The site on this target is crowded with arginine. Six of them (R69, R72, R76, R87, R137 and R200) lie in or around patches of greasy surface formed by residues such as L82, F96, F130, V133 and P136. A binder therefore has two problems to solve together: it must offer partners to a dense positive charge, and it must fill nonpolar surface that water would otherwise cover. The target is an Hsp70 family protein from Rhodobacterales, and the sequence used may be a single domain of it. The binder is a nanobody, which meets its target mainly through three loops, CDR1, CDR2 and CDR3.

Every structure and every outcome below comes from a prediction model; nothing here has been measured in the laboratory.

Target sequence: MARQSRSLGIDFGTSNSAAGYLVDGQPRLVTMAPGQTTLPSTFFFDFETRRTLIGEGANRALIDGAEGRFMRALKRVLGTSLMHEPRQILNERTTFVAVIARFLAQIKAQAEAQAGAPFDHVLSGRPVVFHGVSDPREAQAQDDLRQCYLAAGFAHVDFMAEPEAAAIASPSVTAVNTSLKEWRACGNRARILSDTIDSR

Starting nanobody, the first reference: EVQLVESGGGVVQPGGSLRLSCAASGSSLTILESAWYRQAPGKQRELVALITDNGKTGSADSVKGRFTISRVNAKDTVYLQMNSLRPEDTALYYCYMDIFSYFNPNDYWGQGTLVTVSS

Here is the predicted structure of the unmutated complex.
Amino acid sequence: MARQSRSLGIDFGTSNSAAGYLVDGQPRLVTMAPGQTTLPSTFFFDFETRRTLIGEGANRALIDGAEGRFMRALKRVLGTSLMHEPRQILNERTTFVAVIARFLAQIKAQAEAQAGAPFDHVLSGRPVVFHGVSDPREAQAQDDLRQCYLAAGFAHVDFMAEPEAAAIASPSVTAVNTSLKEWRACGNRARILSDTIDSR
Amino acid sequence: EVQLVESGGGVVQPGGSLRLSCAASGSSLTILESAWYRQAPGKQRELVALITDNGKTGSADSVKGRFTISRVNAKDTVYLQMNSLRPEDTALYYCYMDIFSYFNPNDYWGQGTLVTVSS
Repeated sequence: MARQSRSLGIDFGTSNSAAGYLVDGQPRLVTMAPGQTTLPSTFFFDFETRRTLIGEGANRALIDGAEGRFMRALKRVLGTSLMHEPRQILNERTTFVAVIARFLAQIKAQAEAQAGAPFDHVLSGRPVVFHGVSDPREAQAQDDLRQCYLAAGFAHVDFMAEPEAAAIASPSVTAVNTSLKEWRACGNRARILSDTIDSR
Repeated sequence: EVQLVESGGGVVQPGGSLRLSCAASGSSLTILESAWYRQAPGKQRELVALITDNGKTGSADSVKGRFTISRVNAKDTVYLQMNSLRPEDTALYYCYMDIFSYFNPNDYWGQGTLVTVSS
């Protein structure tokens, strides 16, 4: 068996994103910048260089007045008709599937560099949960986000299970899911999915 | 600059009905989501009901069966029909819209319309 599937846990948040994986059964968060394990959910596409910057790099490009397209809160586009409509976004016609995939691909690359190993499987937070109101877009948003992960280069995409369903997942997937949930509970004061803090 | 204009608030007796409306100023807006929130004195603002750009709706358990959110497809106007009103529904009601502009989703809030349910 030359190939070992490793799972990367990703929380794609409206304001901040995070990622983590297991080392010897213990959760490790991806370091997004020196001393930081969260990433602003911001995106900048430079029109001249055609480079994509995310997080603090995107924020810096905006502050510095670089010529490009700055975007934030892309999670809020999930589940809307805007996701798949070709539009002039990156100084070319493309879709928000492609834009979000670029963002996620950089998280994947950062995680792989830190771990020294590829991640072909993602365990993602579910895209939406509202305070006391189920989001009617949840099913479509989850399908849209799956497409974004596939376009980002993941071969396998799973979403965080309800507590009962998590008991049947593999031990490594369960441990990362638990650690991301614990991290979200400590830092964001939300149910399993922290996006409800910023969506309203 | 988009602005949300609310109307329809007022004083009503328990068991009565009110219809709130909210209109976004401007044309050709890409509205991703519209909602009504409310805030009673001393409490946190809470989501009451929402409607998505494809017309699907959701509402808080406390108002299910009594409040209905709706939208006119060709207009940037959203409504909240409130029936069987109770004193605990007394609050400042805010219109919210997530409007996609300048390549980003943006939050827009109305100034609020007061609903008082009292004898």

Residues are numbered sequentially along each chain, not by an antibody scheme.

### D98F + F103G

What D98F + F103G does, basically, is reduce predicted binding. Both positions are in CDR3. In the reference, D98 forms a salt bridge with the target's R76, and F103 rests against the target's R69 and I89. F98 still lies against R76, but without a charge to pair with it, while G103 has no side chain to cover the surface and keeps only marginal contact. The likely reason is this joint loss of charge pairing and aromatic cover, though the pair doesn't show which matters more. The reference stays as it was.

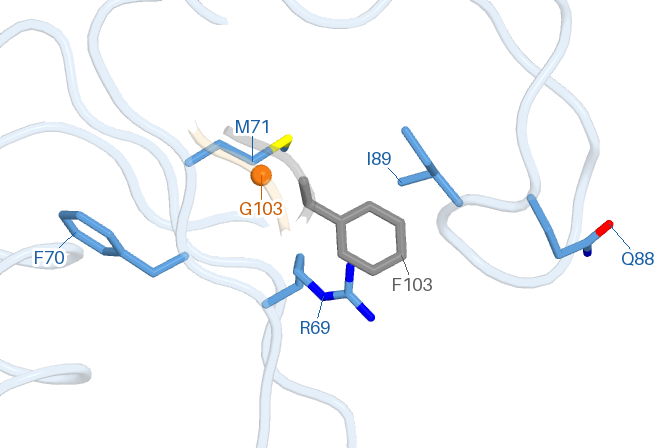
D98F + F103G variant, close-up of F103G: old side chain gray, new one orange, and target residues including R69, M71 and I89 blue. The close-ups each come from a single predicted structure, whose polar contacts are dashed; the discussion ignores those that don't recur across predictions.

### L50I + T52E + D98G + P105L

The L50I + T52E + D98G + P105L variant's affinity for the target is estimated to be far lower than that of the reference. In the reference, L50 and T52 in CDR2 both touch the target's P136, with L50 also reaching F130 and T52 reaching R137. In CDR3, D98 pairs with R76, and P105 makes a backbone hydrogen bond to R72 while resting on A73 and R76. The model finds no trustworthy placement for the variant, so its new contacts can't be read. Losing the negative charge of D98 may contribute, but four swaps at once leave the cause open. The reference is unchanged.

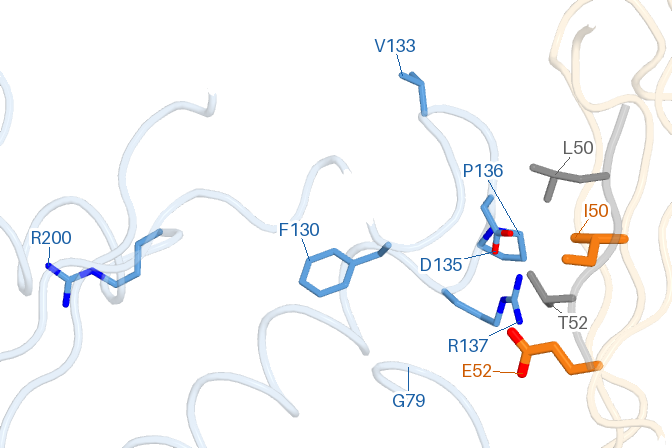
Close-up of L50I and T52E, with target residues including F130, P136 and R137.

### T30R + F103W

According to the prediction, the T30R + F103W variant binds the target better than the reference. T30, in CDR1, has only a glancing contact with the target's L82. R30 lies against L82, hydrogen-bonds to S81 and forms a salt bridge with E85, one of the site's few acidic residues. In CDR3, W103 covers much more than F103 did, touching R69, M71, R87, Q88, I89 and F96. A plausible reading is that a new charge pair and a larger aromatic surface both help, but the two swaps aren't separated. Both carry forward into the new reference.

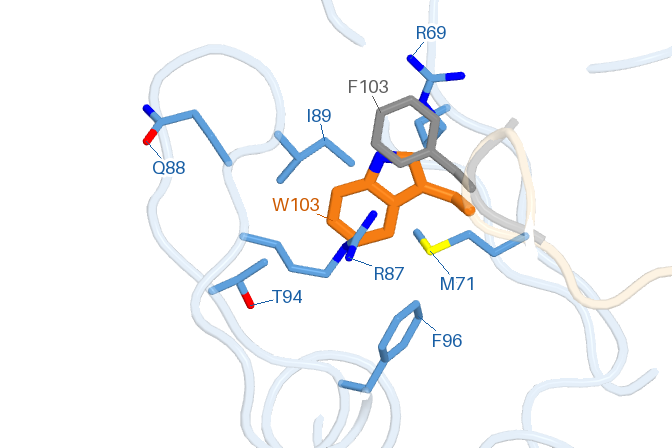
Close-up of F103W, with target residues including R69, M71, I89 and F96.

### R30N + Y96F

What R30N + Y96F does, basically, is reduce binding by a wide margin, as modelled. R30 has been holding S81, L82 and E85 on the target; N30, shorter and uncharged, keeps no steady contact with any of them. In CDR3, Y96 lies against the target's R200, and F96 does the same without the hydroxyl group. F100 picks up a contact with V77. The lost CDR1 contacts are the more visible change and may account for much of the drop, though Y96F can't be cleared of blame. The reference keeps R30 and Y96.

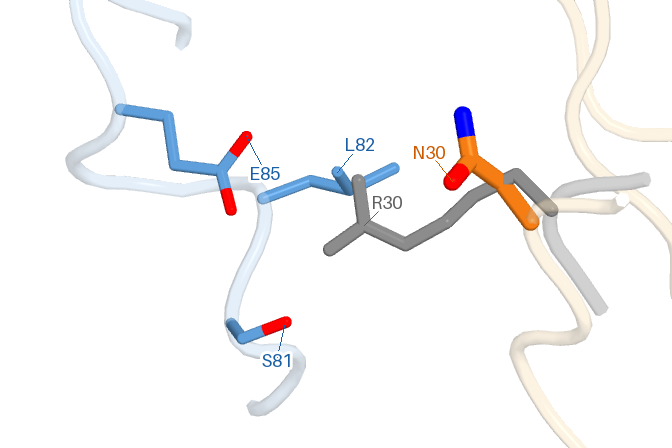
Close-up of R30N, with target residues S81, L82 and E85.

### Y96D

The Y96D variant's affinity for the target is estimated to be lower than that of the reference. This single swap puts an acid in CDR3 near the target's R76 and R200, which might look like an easy way to gain a charge pair. In the model, however, D96 makes no steady contact, and the tyrosine's contact with R200 is gone. The inference is that the smaller side chain gives up surface without gaining a partner in return. Y96 stays in the reference.

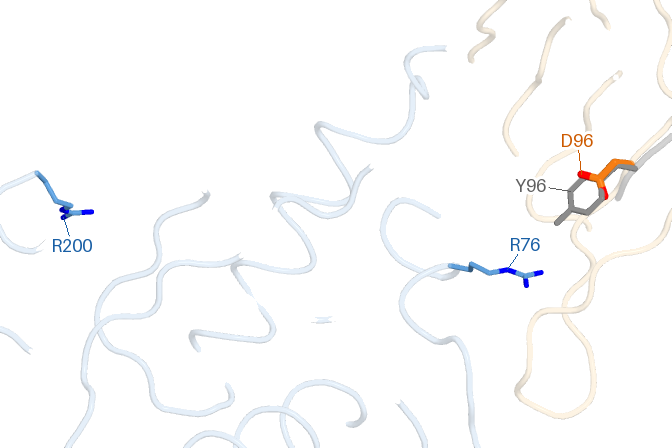
Close-up of Y96D, with target residues R76 and R200.

### D107H

According to the prediction, the D107H variant binds the target about as well as the reference. D107, late in CDR3, forms a salt bridge with the target's R76. H107 still engages R76, now through a hydrogen bond and side-chain contact. Around it, F100 gains a contact with V77, and the backbone of P105 gains a hydrogen bond to R76. These new contacts probably offset the lost charge pair. With no predicted gain, the swap isn't carried forward, and D107 remains.

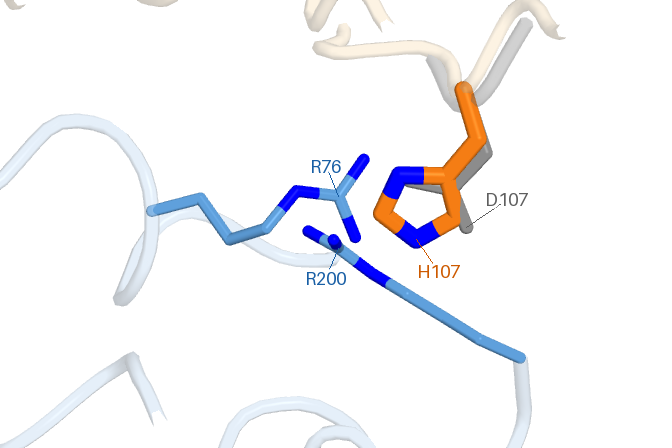
Close-up of D107H, with target residues R76 and R200.

### K56G

What K56G does, basically, is boost predicted binding. K56 sits in CDR2 with its side chain against the target's P136. G56 has no side chain and only grazes that proline. On contacts alone this looks like a loss, so the listed interactions don't explain the gain. The result does suggest that the lysine's contact with P136 was worth little. G56 joins R30 and W103 in the new reference.

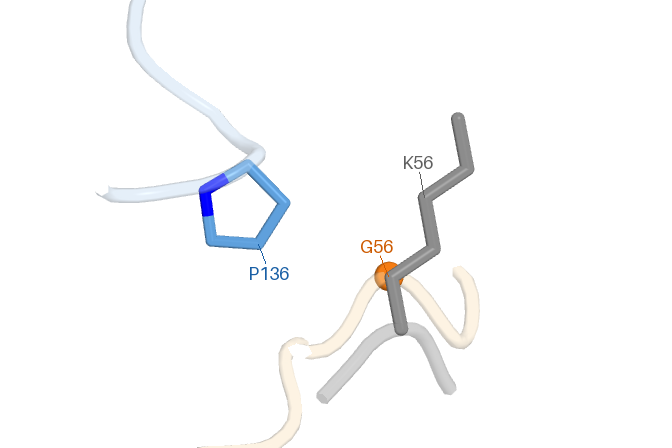
Close-up of K56G, with target residue P136.

### S59M + F100N

The S59M + F100N variant's affinity for the target is estimated to be far lower than that of the reference. S59, at the end of CDR2, lightly touches the target's G132 and V133, and M59 does no more than that. F100, in CDR3, is in contact with L82, R87 and F96; N100 keeps only L82. Nearby, W103 loses I89 and gains V99, while the backbone of Y102 gains a hydrogen bond to R87. Replacing an aromatic ring with a small polar group on greasy surface is the likelier cause, although the two swaps weren't tried apart. The reference keeps S59 and F100.

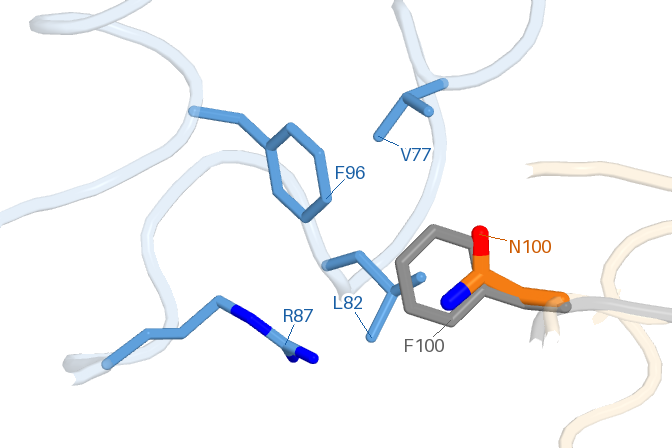
Close-up of F100N, with target residues V77, L82, R87 and F96.

### R30Q + L32N + S59D + N104F

According to the prediction, the R30Q + L32N + S59D + N104F variant binds the target far worse than the reference. In the reference, R30 holds S81, L82 and E85, and its CDR1 neighbor L32 covers T80 and L82. S59 has only light contact with G132 and V133. In CDR3, the N104 side chain hydrogen-bonds to the backbone of F70 and R72 and also touches M71. The variant has no reliable modelled placement, so nothing can be said about its new contacts. Q30 can't supply the charge that paired with E85, which may be part of the problem, but no one swap can be singled out. The reference stands.

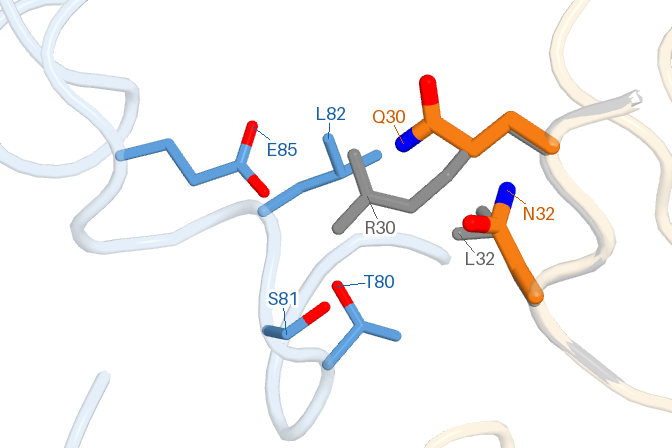
Close-up of R30Q and L32N, drawn on the reference's pose, with target residues T80, S81, L82 and E85.

### W103V + D107N

What W103V + D107N does, basically, is reduce binding sharply, according to the model. W103 spans R69, M71, R87, Q88, I89 and F96 on the target, and D107 pairs with R76. Once again the model settles on no dependable pose. Valine is far too small to cover what tryptophan covers, which is a reasonable suspect. D107N removes a charge as well, and its share is unknown; D107H, which also removed that charge, was predicted to be nearly neutral. W103 and D107 both stay.

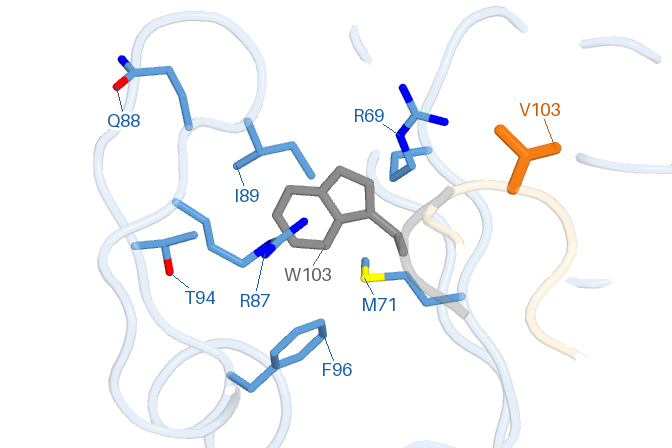
Close-up of W103V, drawn on the reference's pose, with target residues including R69, M71, I89 and F96.

### R30S + E33T + L50I + N104L

The R30S + E33T + L50I + N104L variant's affinity for the target is estimated to be lower than that of the reference. S30 loses every steady contact that R30 had. E33, in CDR1, forms salt bridges with the target's R137 and R200 despite lying near the like-charged D135; T33 touches F130 instead. I50 rests on F130 and P136, where L50 had V133 and P136. L104 still touches M71 but loses the hydrogen bonds to the backbone of F70 and R72. Y96 and F100 gain contacts with F130 and V77. The new nonpolar contacts apparently don't repay the lost polar ones, though the four swaps can't be ranked. The reference is kept.

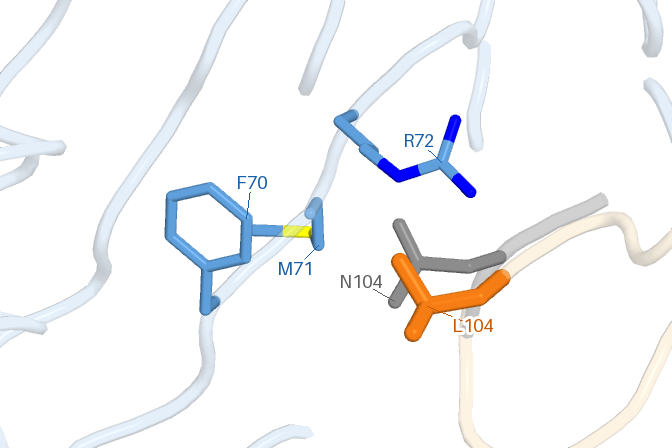
Close-up of N104L, with target residues F70, M71 and R72.

### G58A + Y96H + D98L + Y102D

According to the prediction, the G58A + Y96H + D98L + Y102D variant binds the target better than the reference. A58, in CDR2, grazes V133, S134 and P136 just as G58 did. The other three swaps are in CDR3. H96 has only slight contact with R76, where Y96 had a hydrogen bond. L98 lies against R76 in place of the salt bridge from D98. D102 forms a new salt bridge with R69, where Y102 had little more than a brush with F70. That relocated charge pair may help, but the gain belongs to the four swaps as a group. All four carry forward into the new reference.

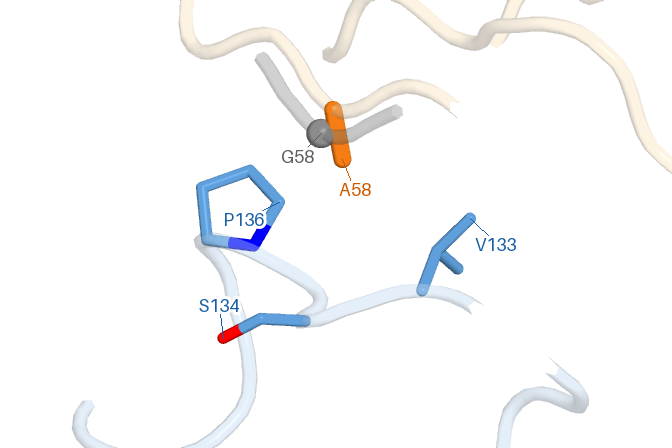
Close-up of G58A, with target residues V133, S134 and P136.

### L98Y

What L98Y does, basically, is reduce binding by a large margin in the prediction. L98 rests on the target's R76, and Y98 does too. The recorded contacts are the same before and after, so they don't explain the drop. Tyrosine is larger and more polar than leucine, and either property could matter here, but the model doesn't show which. L98 stays in the reference.

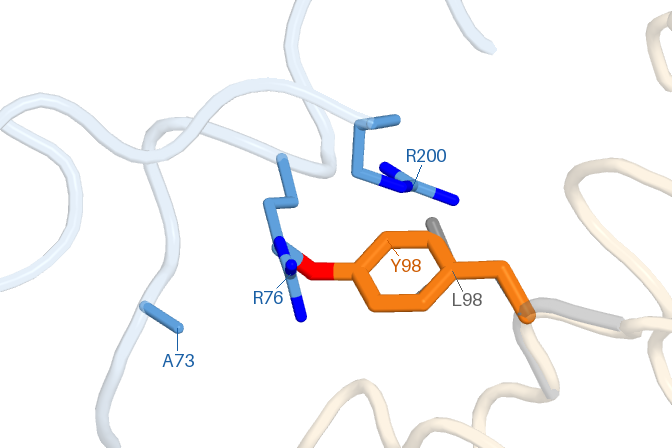
Close-up of L98Y, with target residues A73, R76 and R200.

### D102H

The D102H variant's affinity for the target is estimated to be close to that of the reference. D102 forms a salt bridge with the target's R69; H102 gives that up and only skims F70. W103 gains a contact with Q88, which may make up part of the difference. The inference is that the D102 salt bridge contributes little on its own. The swap isn't adopted, and D102 remains.

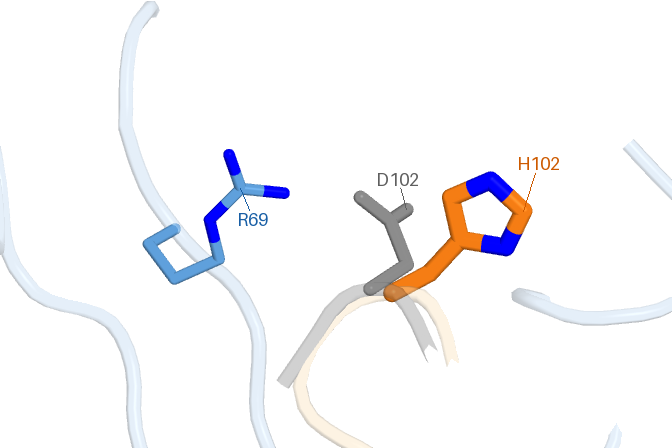
Close-up of D102H, with target residue R69.

### R30V + G56V

According to the prediction, the R30V + G56V variant binds the target worse than the reference. V30 keeps the contact with L82 but loses the hydrogen bond to S81 and the salt bridge with E85. It also removes a drawback, since R30 lies near the like-charged R87. In CDR2, V56 contacts P136, and A58 now does so too. The extra contact with the proline doesn't appear to compensate for the polar partners lost in CDR1, although the pair leaves each swap's share unsettled. R30 and G56 are kept.

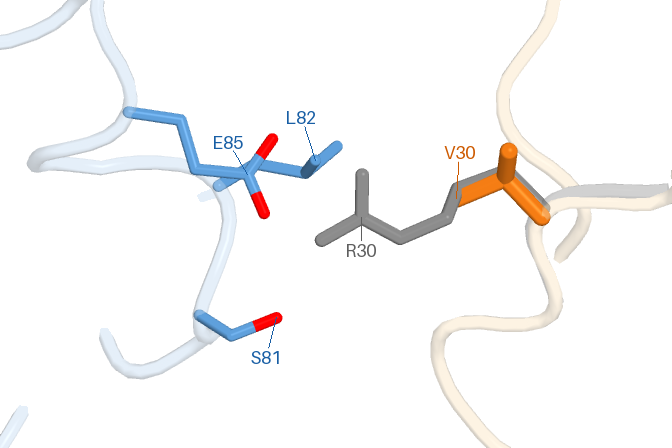
Close-up of R30V, with target residues S81, L82 and E85.

### T52F

What T52F does, basically, is reduce predicted binding. T52 touches the target's R137 from CDR2. F52 touches more, reaching D135 and P136 as well as R137. Its neighbors pay for it: D53 loses its hydrogen bonds to the side chain and backbone of S81, and L50 loses P136. The probable reason is that the bulky ring disturbs the contacts around it. T52 stays, and the reference is unchanged.

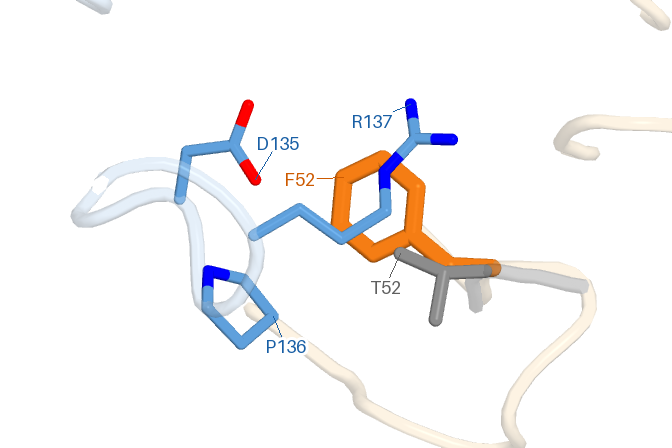
Close-up of T52F, with target residues D135, P136 and R137.

### What this target wants from a binder

The last reference is the best design overall, and it is predicted to bind far better than the starting nanobody. It carries T30R, K56G, G58A, Y96H, D98L, Y102D and F103W.

Final nanobody: EVQLVESGGGVVQPGGSLRLSCAASGSSLRILESAWYRQAPGKQRELVALITDNGGTASADSVKGRFTISRVNAKDTVYLQMNSLRPEDTALYYCHMLIFSDWNPNDYWGQGTLVTVSS

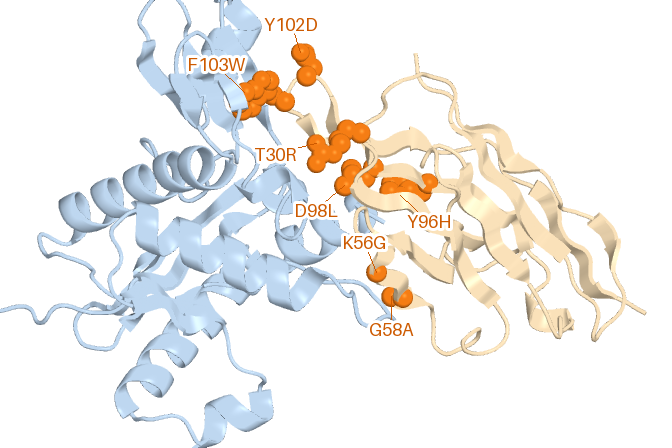
The whole final complex, with the target in pale blue, the binder in pale orange, and side chains that differ from the start shown as orange spheres.

The predictions favor a large aromatic side chain at position 103, spread over R69, M71, I89 and F96. Tryptophan appears in a winning pair, while glycine and valine appear in losing combinations. F100 seems to play a similar role against L82, R87 and F96, though its one replacement came with a second swap.

At position 30, arginine is favored for reaching S81, L82 and E85. Asparagine, glutamine, serine and valine all appear in weaker variants, but always with other swaps, so the case is consistent rather than proven.

Acids need to be placed with care. E33 pairs with R137 and R200, and its only replacement was in a losing group. The acids at 102 and 107 look replaceable by histidine, and an acid at 96 is unfavorable where tyrosine was. Position 98 accepts leucine within a winning group, but tyrosine there is strongly disfavored. An arginine-rich surface doesn't reward every added negative charge.

In CDR2, the predictions favor restraint: a small residue at 52, which leaves D53 free to hold S81, and glycine rather than lysine at 56. More contact with P136 isn't a reliable sign of improvement. N104 is best kept for its hydrogen bonds to the target's backbone, since both nonpolar replacements appear in losing groups, again without being isolated.

The broad advice is to cover the greasy patch with aromatic rings, pair charges where a partner is truly within reach, and avoid bulk that disturbs contacts already in place.